Student: How does a small helical binder grip a surface where greasy side chains lie among acidic groups and exposed backbone? That is the problem at this site on a tail assembly chaperone.

The target sequence is: MATTVYTTEEIQLQDDSKVTLRPLTIKGLRKFMTVMEGFAKAENDEEGFEVLLTAAALCVSKQRPDFYDAEAGKATEAFEDAADMPTIYKILDVCGGVKLNDPNLLAMAAEALGKN

The starting 65-residue minibinder is: HLSEYQIQKGIVAASEFVKENAGKPMSEKEFKRLFRKRVEATFKEMNLGEAGFQEFLRWLEQYRQ

Structure prediction before any mutation:
């Protein structure tokens, strides 16, 4: 069961900096969802990872403009140096509402798809 | 071994199936059959086939409650 609550979270990045995460504005969410559409179209590991990286960078770009290159539509090397996969997952969840590691979904999937 | 990306694709497929079928009247048996079919298709699209799908199921077991 997911409860929609306005939340903010502070996370520390690999470069020891901190970012504050909060749900995107509707304008930001539209841009986020456009980037995430690329994940379904990705044809290999590199393309899929690039989509997640870009989406995460976009989410924090207002706070850290150095993390996102709006003209190229890509995360910058600064973001790649600062982020790790747990960070990306947290950003996607809090900012974009995309849960790639939702334990309730995963438990349901294990029950529905499992060998028992 | 599945890459993190390949696991993520399986998770997204599962999430999309649940969202698309929320509230639909269907039996538990039919739900599970369609759920399996949807996720299997994702691993086929990635050219990982049945072996990839089975590895994903093995990975999922850590979350069984």
């Amino acid at each position: 069961m997911a409860t929609t609550v306005y939340t903010t979270e502070e996370i520390q990045l690999q470069d020891d900096s901190k970012v504050t995460l909060r749900p995107l504005t509707i304008k930001g969410l539209r841009k986020f969802m456009t980037v995430m559409e690329g994940f379904a179209k990705a044809e290999n590991d590199e393309e899929g990872f690039e989509v997640l990286l870009t989406a995460a960078a976009l989410c924090v770009s207002k706070q850290r403009p150095d993390f996102y290159d709006a003209e190229a539509g890509k995360a910058t090397e600064a973001f790649e140096d600062a982020a790790d996969m747990p960070t990306i997952y947290k950003i996607l969840d809090v900012c974009g509402g995309v849960k790639l590691n939702d334990p309730n979904l995963l438990a349901m999937a294990a029950e529905a798809l499992g060998k028992n | 071994h599945l890459s993190e990306y390949q696991i993520q694709k399986g998770i997204v497929a599962a999430s999309e199936f649940v969202k698309e079928n929320a509230g639909k009247p269907m039996s538990e048996k039919e739900f599970k059959r369609l759920f399996r079919k949807r996720v299997e298709a994702t691993f086929k699209e990635m050219n990982l086939g049945e072996a990839g799908f089975q590895e994903f199921l093995r990975w999922l077991e850590q979350y069984r409650q």

Tutor: It has to cover nonpolar surface while leaving polar groups with partners. The binder's first helix lies against target F39, D45, Y89 and L100, and its other two helices meet the target helix spanning L105 to L113. All structures and binding outcomes here are computed predictions, not measurements. Each candidate is compared with the reference, the best design so far.

Student: Binder E61, in helix 3, only grazes target A110 and G114. Would you expect E61->K to help this binder engage the target?

Tutor: No, it is predicted to hinder engagement. No reliable bound arrangement emerges, and such light contacts don't explain why reversing the charge matters.

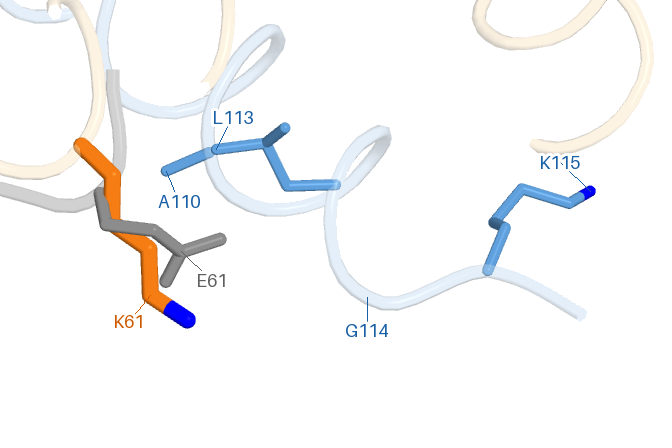
E61->K near target A110 and G114, with the old side chain gray, the new one orange and target residues blue. Dashes in these pictures mark polar contacts in a single prediction; some don't hold up in repeat predictions, and the text doesn't count them.

Student: Binder Q6, in helix 1, has no steady target contact. Does Q6->N improve predicted binding?

Tutor: No, predicted binding worsens, and the binder's placement is uncertain. Asparagine suits helices less well than glutamine, so the cost may lie within the binder.

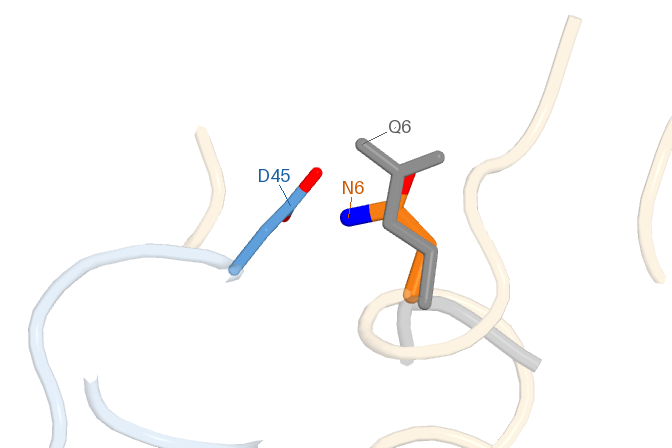
Q6->N, shown with target D45.

Student: Binder V12, in helix 1, rests against target F39. Would ordering V12->A give me a better binder than I have now?

Tutor: No, a worse binder is predicted, with no dependable pose. Alanine probably leaves too little side chain to cover the aromatic ring.

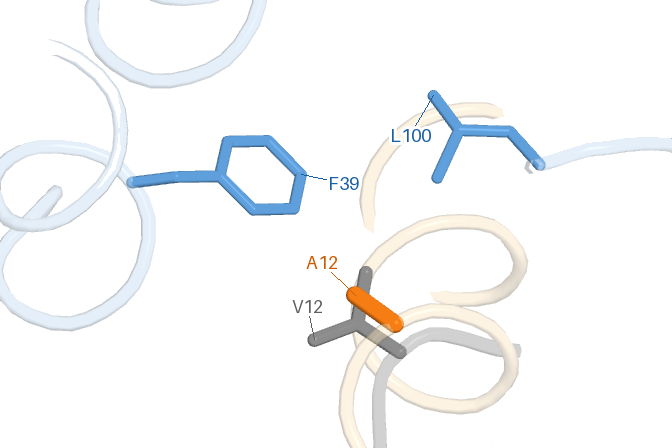
V12->A beside target F39 and L100.

Student: At that same contact with target F39, would you expect V12->L to help?

Tutor: Yes, it is predicted to help greatly. Leucine keeps the contact, and its longer reach probably fills the space better. Elsewhere, binder Y5 gains hydrogen bonds to target D45 and the F39 backbone, while binder Q65 leaves target A107. This candidate becomes the reference.

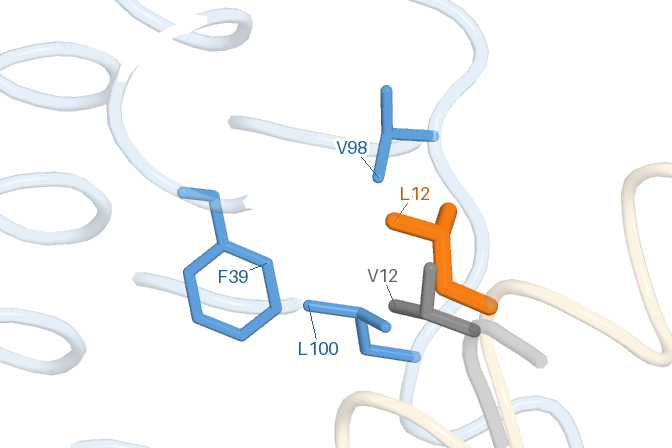
V12->L among target F39, V98 and L100.

Student: Binder L12 now meets target F39, V39 in helix 2 meets target L113, and E61 skims target A110 and G114. Does combining L12->F, V39->M and E61->H improve predicted binding?

Tutor: No, predicted binding is far worse, with no trustworthy complex. Phenylalanine may crowd a space that suits leucine, but any of the substitutions could be responsible.

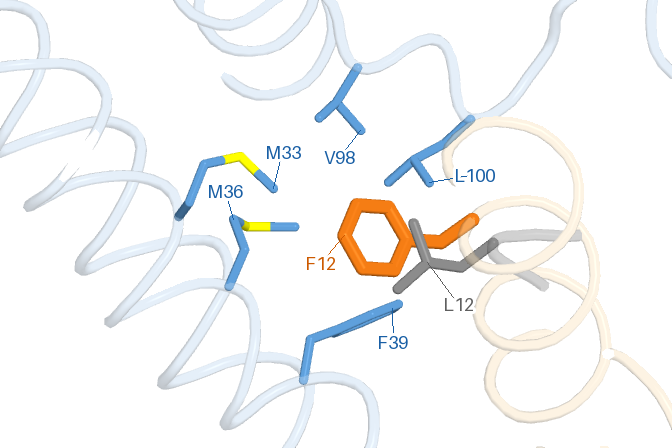
L12->F with target M36, F39, V98 and L100.

Student: Binder W59, in helix 3, lies against target L106. Would ordering W59->V give me a better binder?

Tutor: No, the prediction is a much worse binder, with no settled placement. Valine is much smaller and less comfortable in a helix, so both the contact and the binder's fold may suffer.

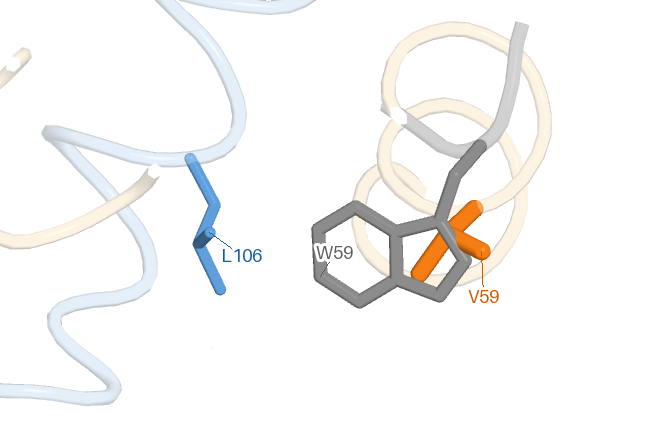
W59->V next to target L106.

Student: Binder Y5 touches target F39, A42, N44, D45 and G48, hydrogen-bonding to the F39 and A42 backbones and, through its own backbone, to D45. Binder S15 brushes target K99 and L105, and binder Y63 meets target L106. Would you expect Y5->F, S15->A and Y63->I together to help?

Tutor: No, they are expected to hinder engagement severely, and the pose is unresolved. Each removes a hydroxyl and one also removes a ring, but their effects can't be separated.

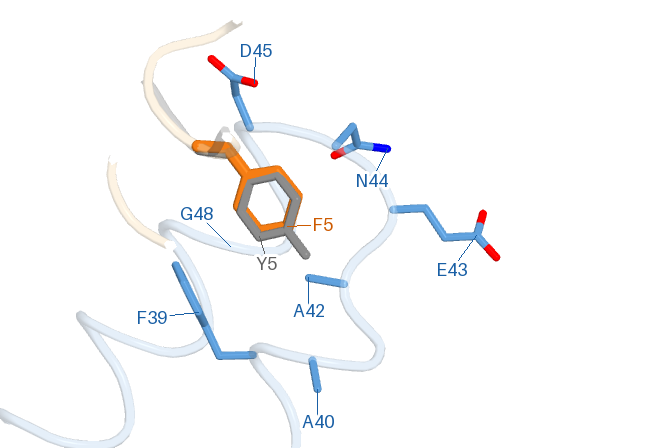
Y5->F beside target F39, A42, N44 and D45.

Student: Binder V39 sits against target L113. Does V39->R improve predicted binding?

Tutor: No, computed binding becomes far worse, without a reliable arrangement. A long, charged side chain is probably hard to accommodate in these nonpolar surroundings.

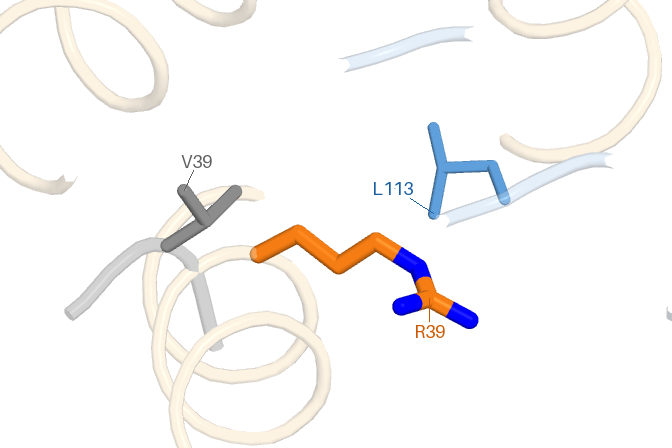
V39->R near target L113.

Student: Binder Q8 touches target F39 and hydrogen-bonds to target Y89. Binder S15 grazes target K99 and L105, and binder R36 grazes target L113. Would ordering Q8->F, S15->F and R36->F together give me a better binder?

Tutor: No, a far worse one is predicted, with no credible pose. Phenylalanine cannot make glutamine's hydrogen bond, and the rings may crowd the interface, though no single substitution can be blamed.

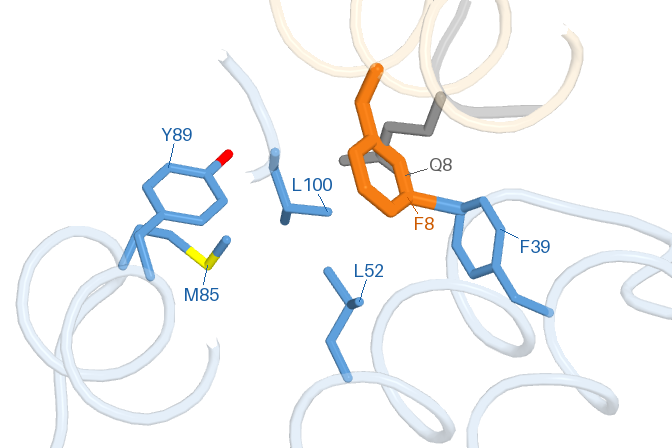
Q8->F among target F39, L52, Y89 and L100.

Student: Binder A14 just reaches target L105, while binder L57 and W59 meet target L113 and L106 respectively. Would you expect A14->M, L57->F and W59->I to help?

Tutor: No, modelled engagement falls sharply, and the placement is uncertain. W59 again gives way to a smaller branched residue, which suggests a shared cause, but the other substitutions may contribute.

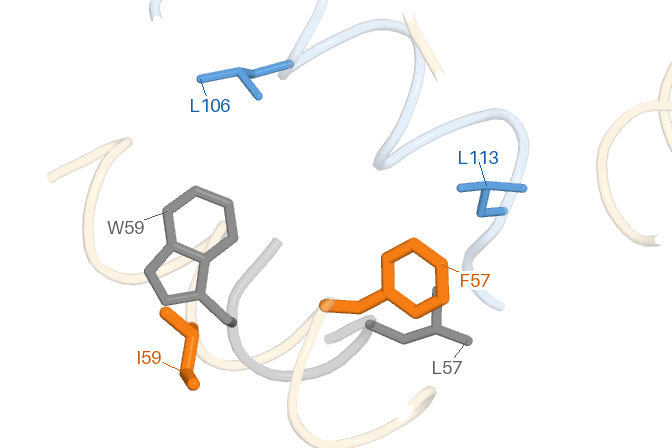
L57->F and W59->I near target L106 and L113, with the candidate laid onto the reference's pose.

Student: Binder R36, in helix 2, makes only glancing contact with target L113. Does R36->W alone improve predicted binding?

Tutor: No, predicted binding is much worse, and no clear complex forms in the model. The old contact doesn't explain so large a loss, though a bulky ring may fit poorly here.

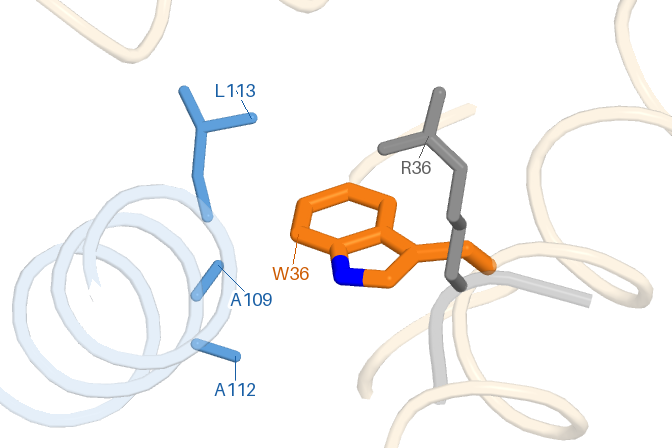
R36->W with target A109, A112 and L113.

Student: Binder Y5, in helix 1, lies along target F39 and the following loop, hydrogen-bonding to the F39 and A42 backbones. Would ordering Y5->L give me a better binder?

Tutor: Yes, a far better binder is predicted. Leucine gives up those bonds and target G48, but touches target F39, A42, E43, N44 and D45 and keeps its backbone bond to D45. Binder K9 gains contact with target A40 and a hydrogen bond to the A42 backbone. The smaller side chain may let the helix settle more snugly. The reference now carries L5 and L12.

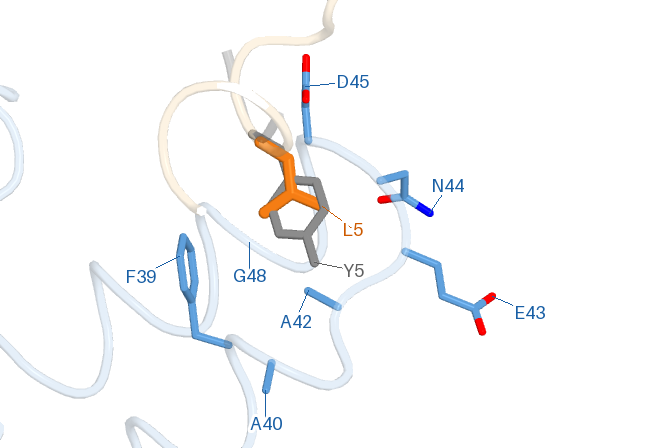
Y5->L beside target F39, A42, E43, N44 and D45.

Student: Binder E4 sits near the like-charged target D45. Binder A14 skims target L105 and A109, and binder F35 lies against target A109, A112 and L113. Would you expect E4->K, A14->V and F35->L to help?

Tutor: Yes, they are predicted to help. K4 only brushes target D45 and Y89, V14 nestles against target L105 and A109, and L35 retains just target L113. Binder S15 gains packing and a hydrogen bond at target K99, and binder F31 reaches target M108. Binder V18 loses target M108, and binder V39 loses target L113.

Relief of charge repulsion and fuller packing at position 14 are both plausible reasons, but neither is isolated. All three substitutions enter the reference.

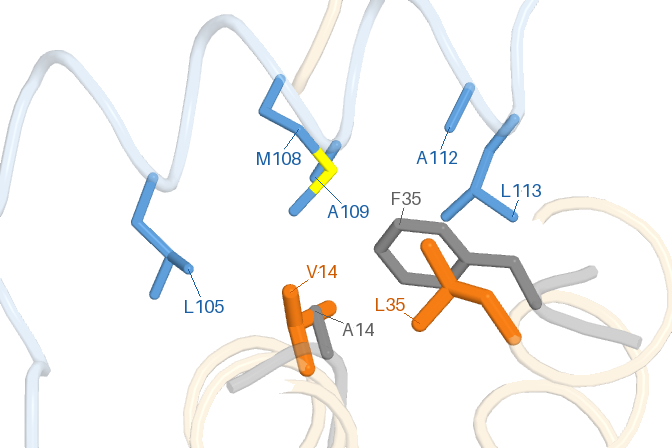
F35->L and A14->V with target L105, A109, A112 and L113.

Student: Binder K19, in helix 1, hydrogen-bonds to the backbone of target G97. Does K19->T improve predicted binding?

Tutor: No, it's roughly neutral in the prediction, so the reference stands. Threonine scarcely reaches G97. The lost bond may be worth little because water can replace it.

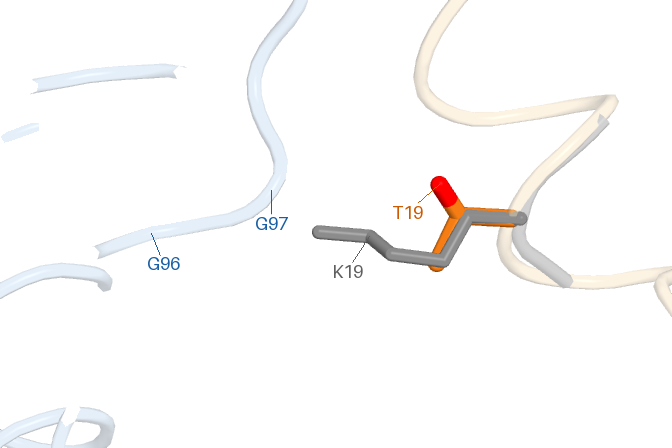
K19->T near target G96 and G97.

Student: Binder V14 rests on target L105 and A109. Would ordering V14->I give me a better binder?

Tutor: No, an equivalent binder is predicted, and V14 stays. Isoleucine meets the same residues, while binder L60 gains contact with target L106. Valine probably covers the useful surface already.

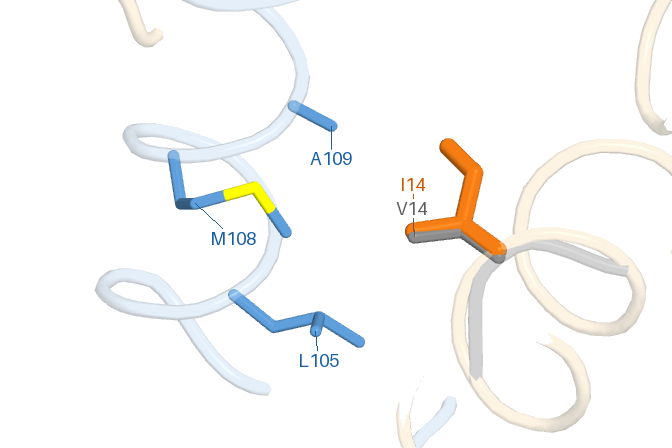
V14->I beside target L105, M108 and A109.

Student: Binder V18, a turn further along helix 1, touches target L105. Would you expect V18->Y to help?

Tutor: No, modelled engagement seems unaffected. Tyrosine keeps L105 and adds target M108, and binder L60 gains target L106, but binder F31 loses M108. These changes may cancel out. The reference keeps V18.

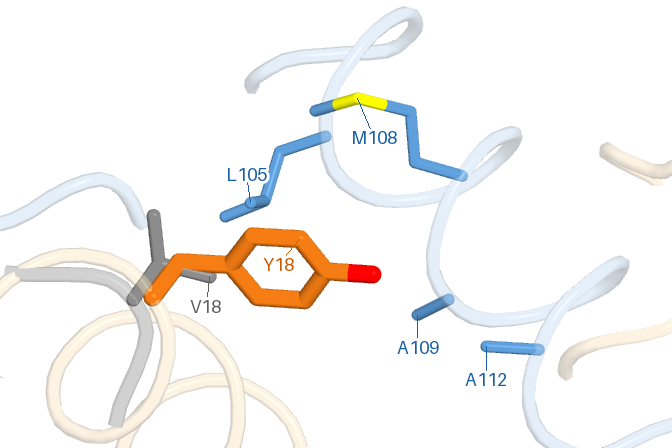
V18->Y with target L105 and M108.

Student: Binder F31, in helix 2, leans on target M108. Does F31->A improve predicted binding?

Tutor: No, it's predicted to be about neutral, so F31 stays. Alanine has no steady target contact, and binder R64 loses its packing against target E111. Those contacts seem to contribute little.

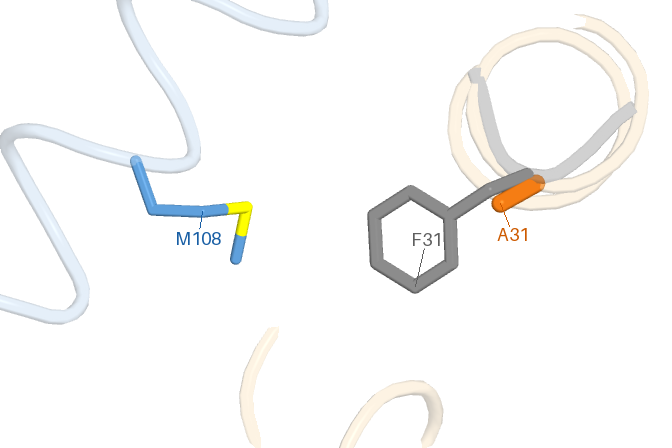
F31->A next to target M108.

Student: Binder E61 still only grazes target A110 and G114. Would ordering E61->D give me a better binder?

Tutor: No, the prediction is an equivalent binder. Aspartate makes no lasting target contact, and binder R64 loses its hydrogen bond to the target A110 backbone. Given the earlier lysine result, charge may matter more than reach here, although the reference has since changed.

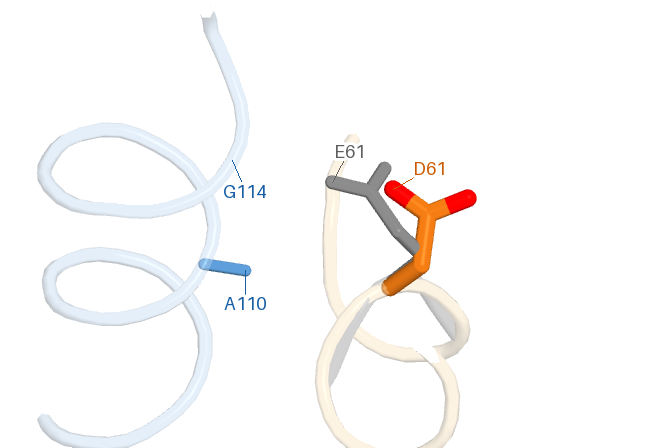
E61->D near target A110 and G114.

Student: Which design comes out best overall?

Tutor: The reference carrying E4->K, Y5->L, V12->L, A14->V and F35->L. Its interface is confidently modelled, and its predicted binding is far better than the start's.

Its sequence is: HLSKLQIQKGILAVSEFVKENAGKPMSEKEFKRLLRKRVEATFKEMNLGEAGFQEFLRWLEQYRQ

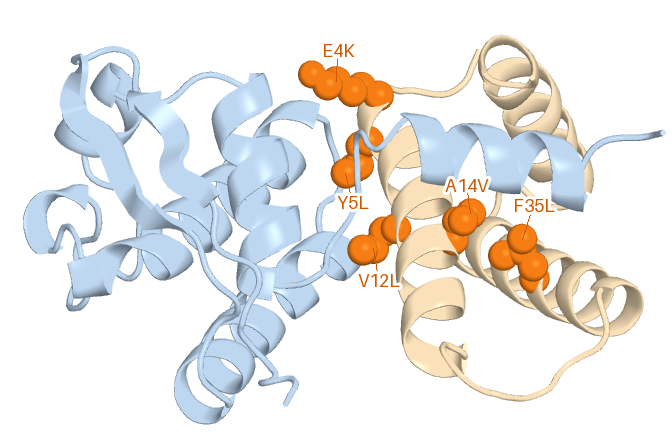
The whole final complex, with the target pale blue, the binder pale orange and side chains that differ from the start as orange spheres.

Student: What does this target want from a binder?

Tutor: The predictions most clearly favor leucine at binder positions 5 and 12, around target F39. Beside them, binder Q8 hydrogen-bonds to target Y89, K9 bonds to the target backbone, and I11 covers target L100 and L106. Along the target helix from L105 to L113, the favored design places nonpolar side chains at binder positions 14, 18, 35, 57 and 60, along with Y63. It also avoids an acid at position 4 near target D45, though that substitution is only assessed in combination.

The predictions favor keeping binder Q6, R36, V39, W59 and an acidic residue at 61, even where direct contact is slight or absent. They disfavor asparagine at 6, alanine at 12, tryptophan at 36, arginine at 39, valine at 59 and lysine at 61. Isoleucine at 14, tyrosine at 18, threonine at 19 and alanine at 31 are each tolerated without predicted gain.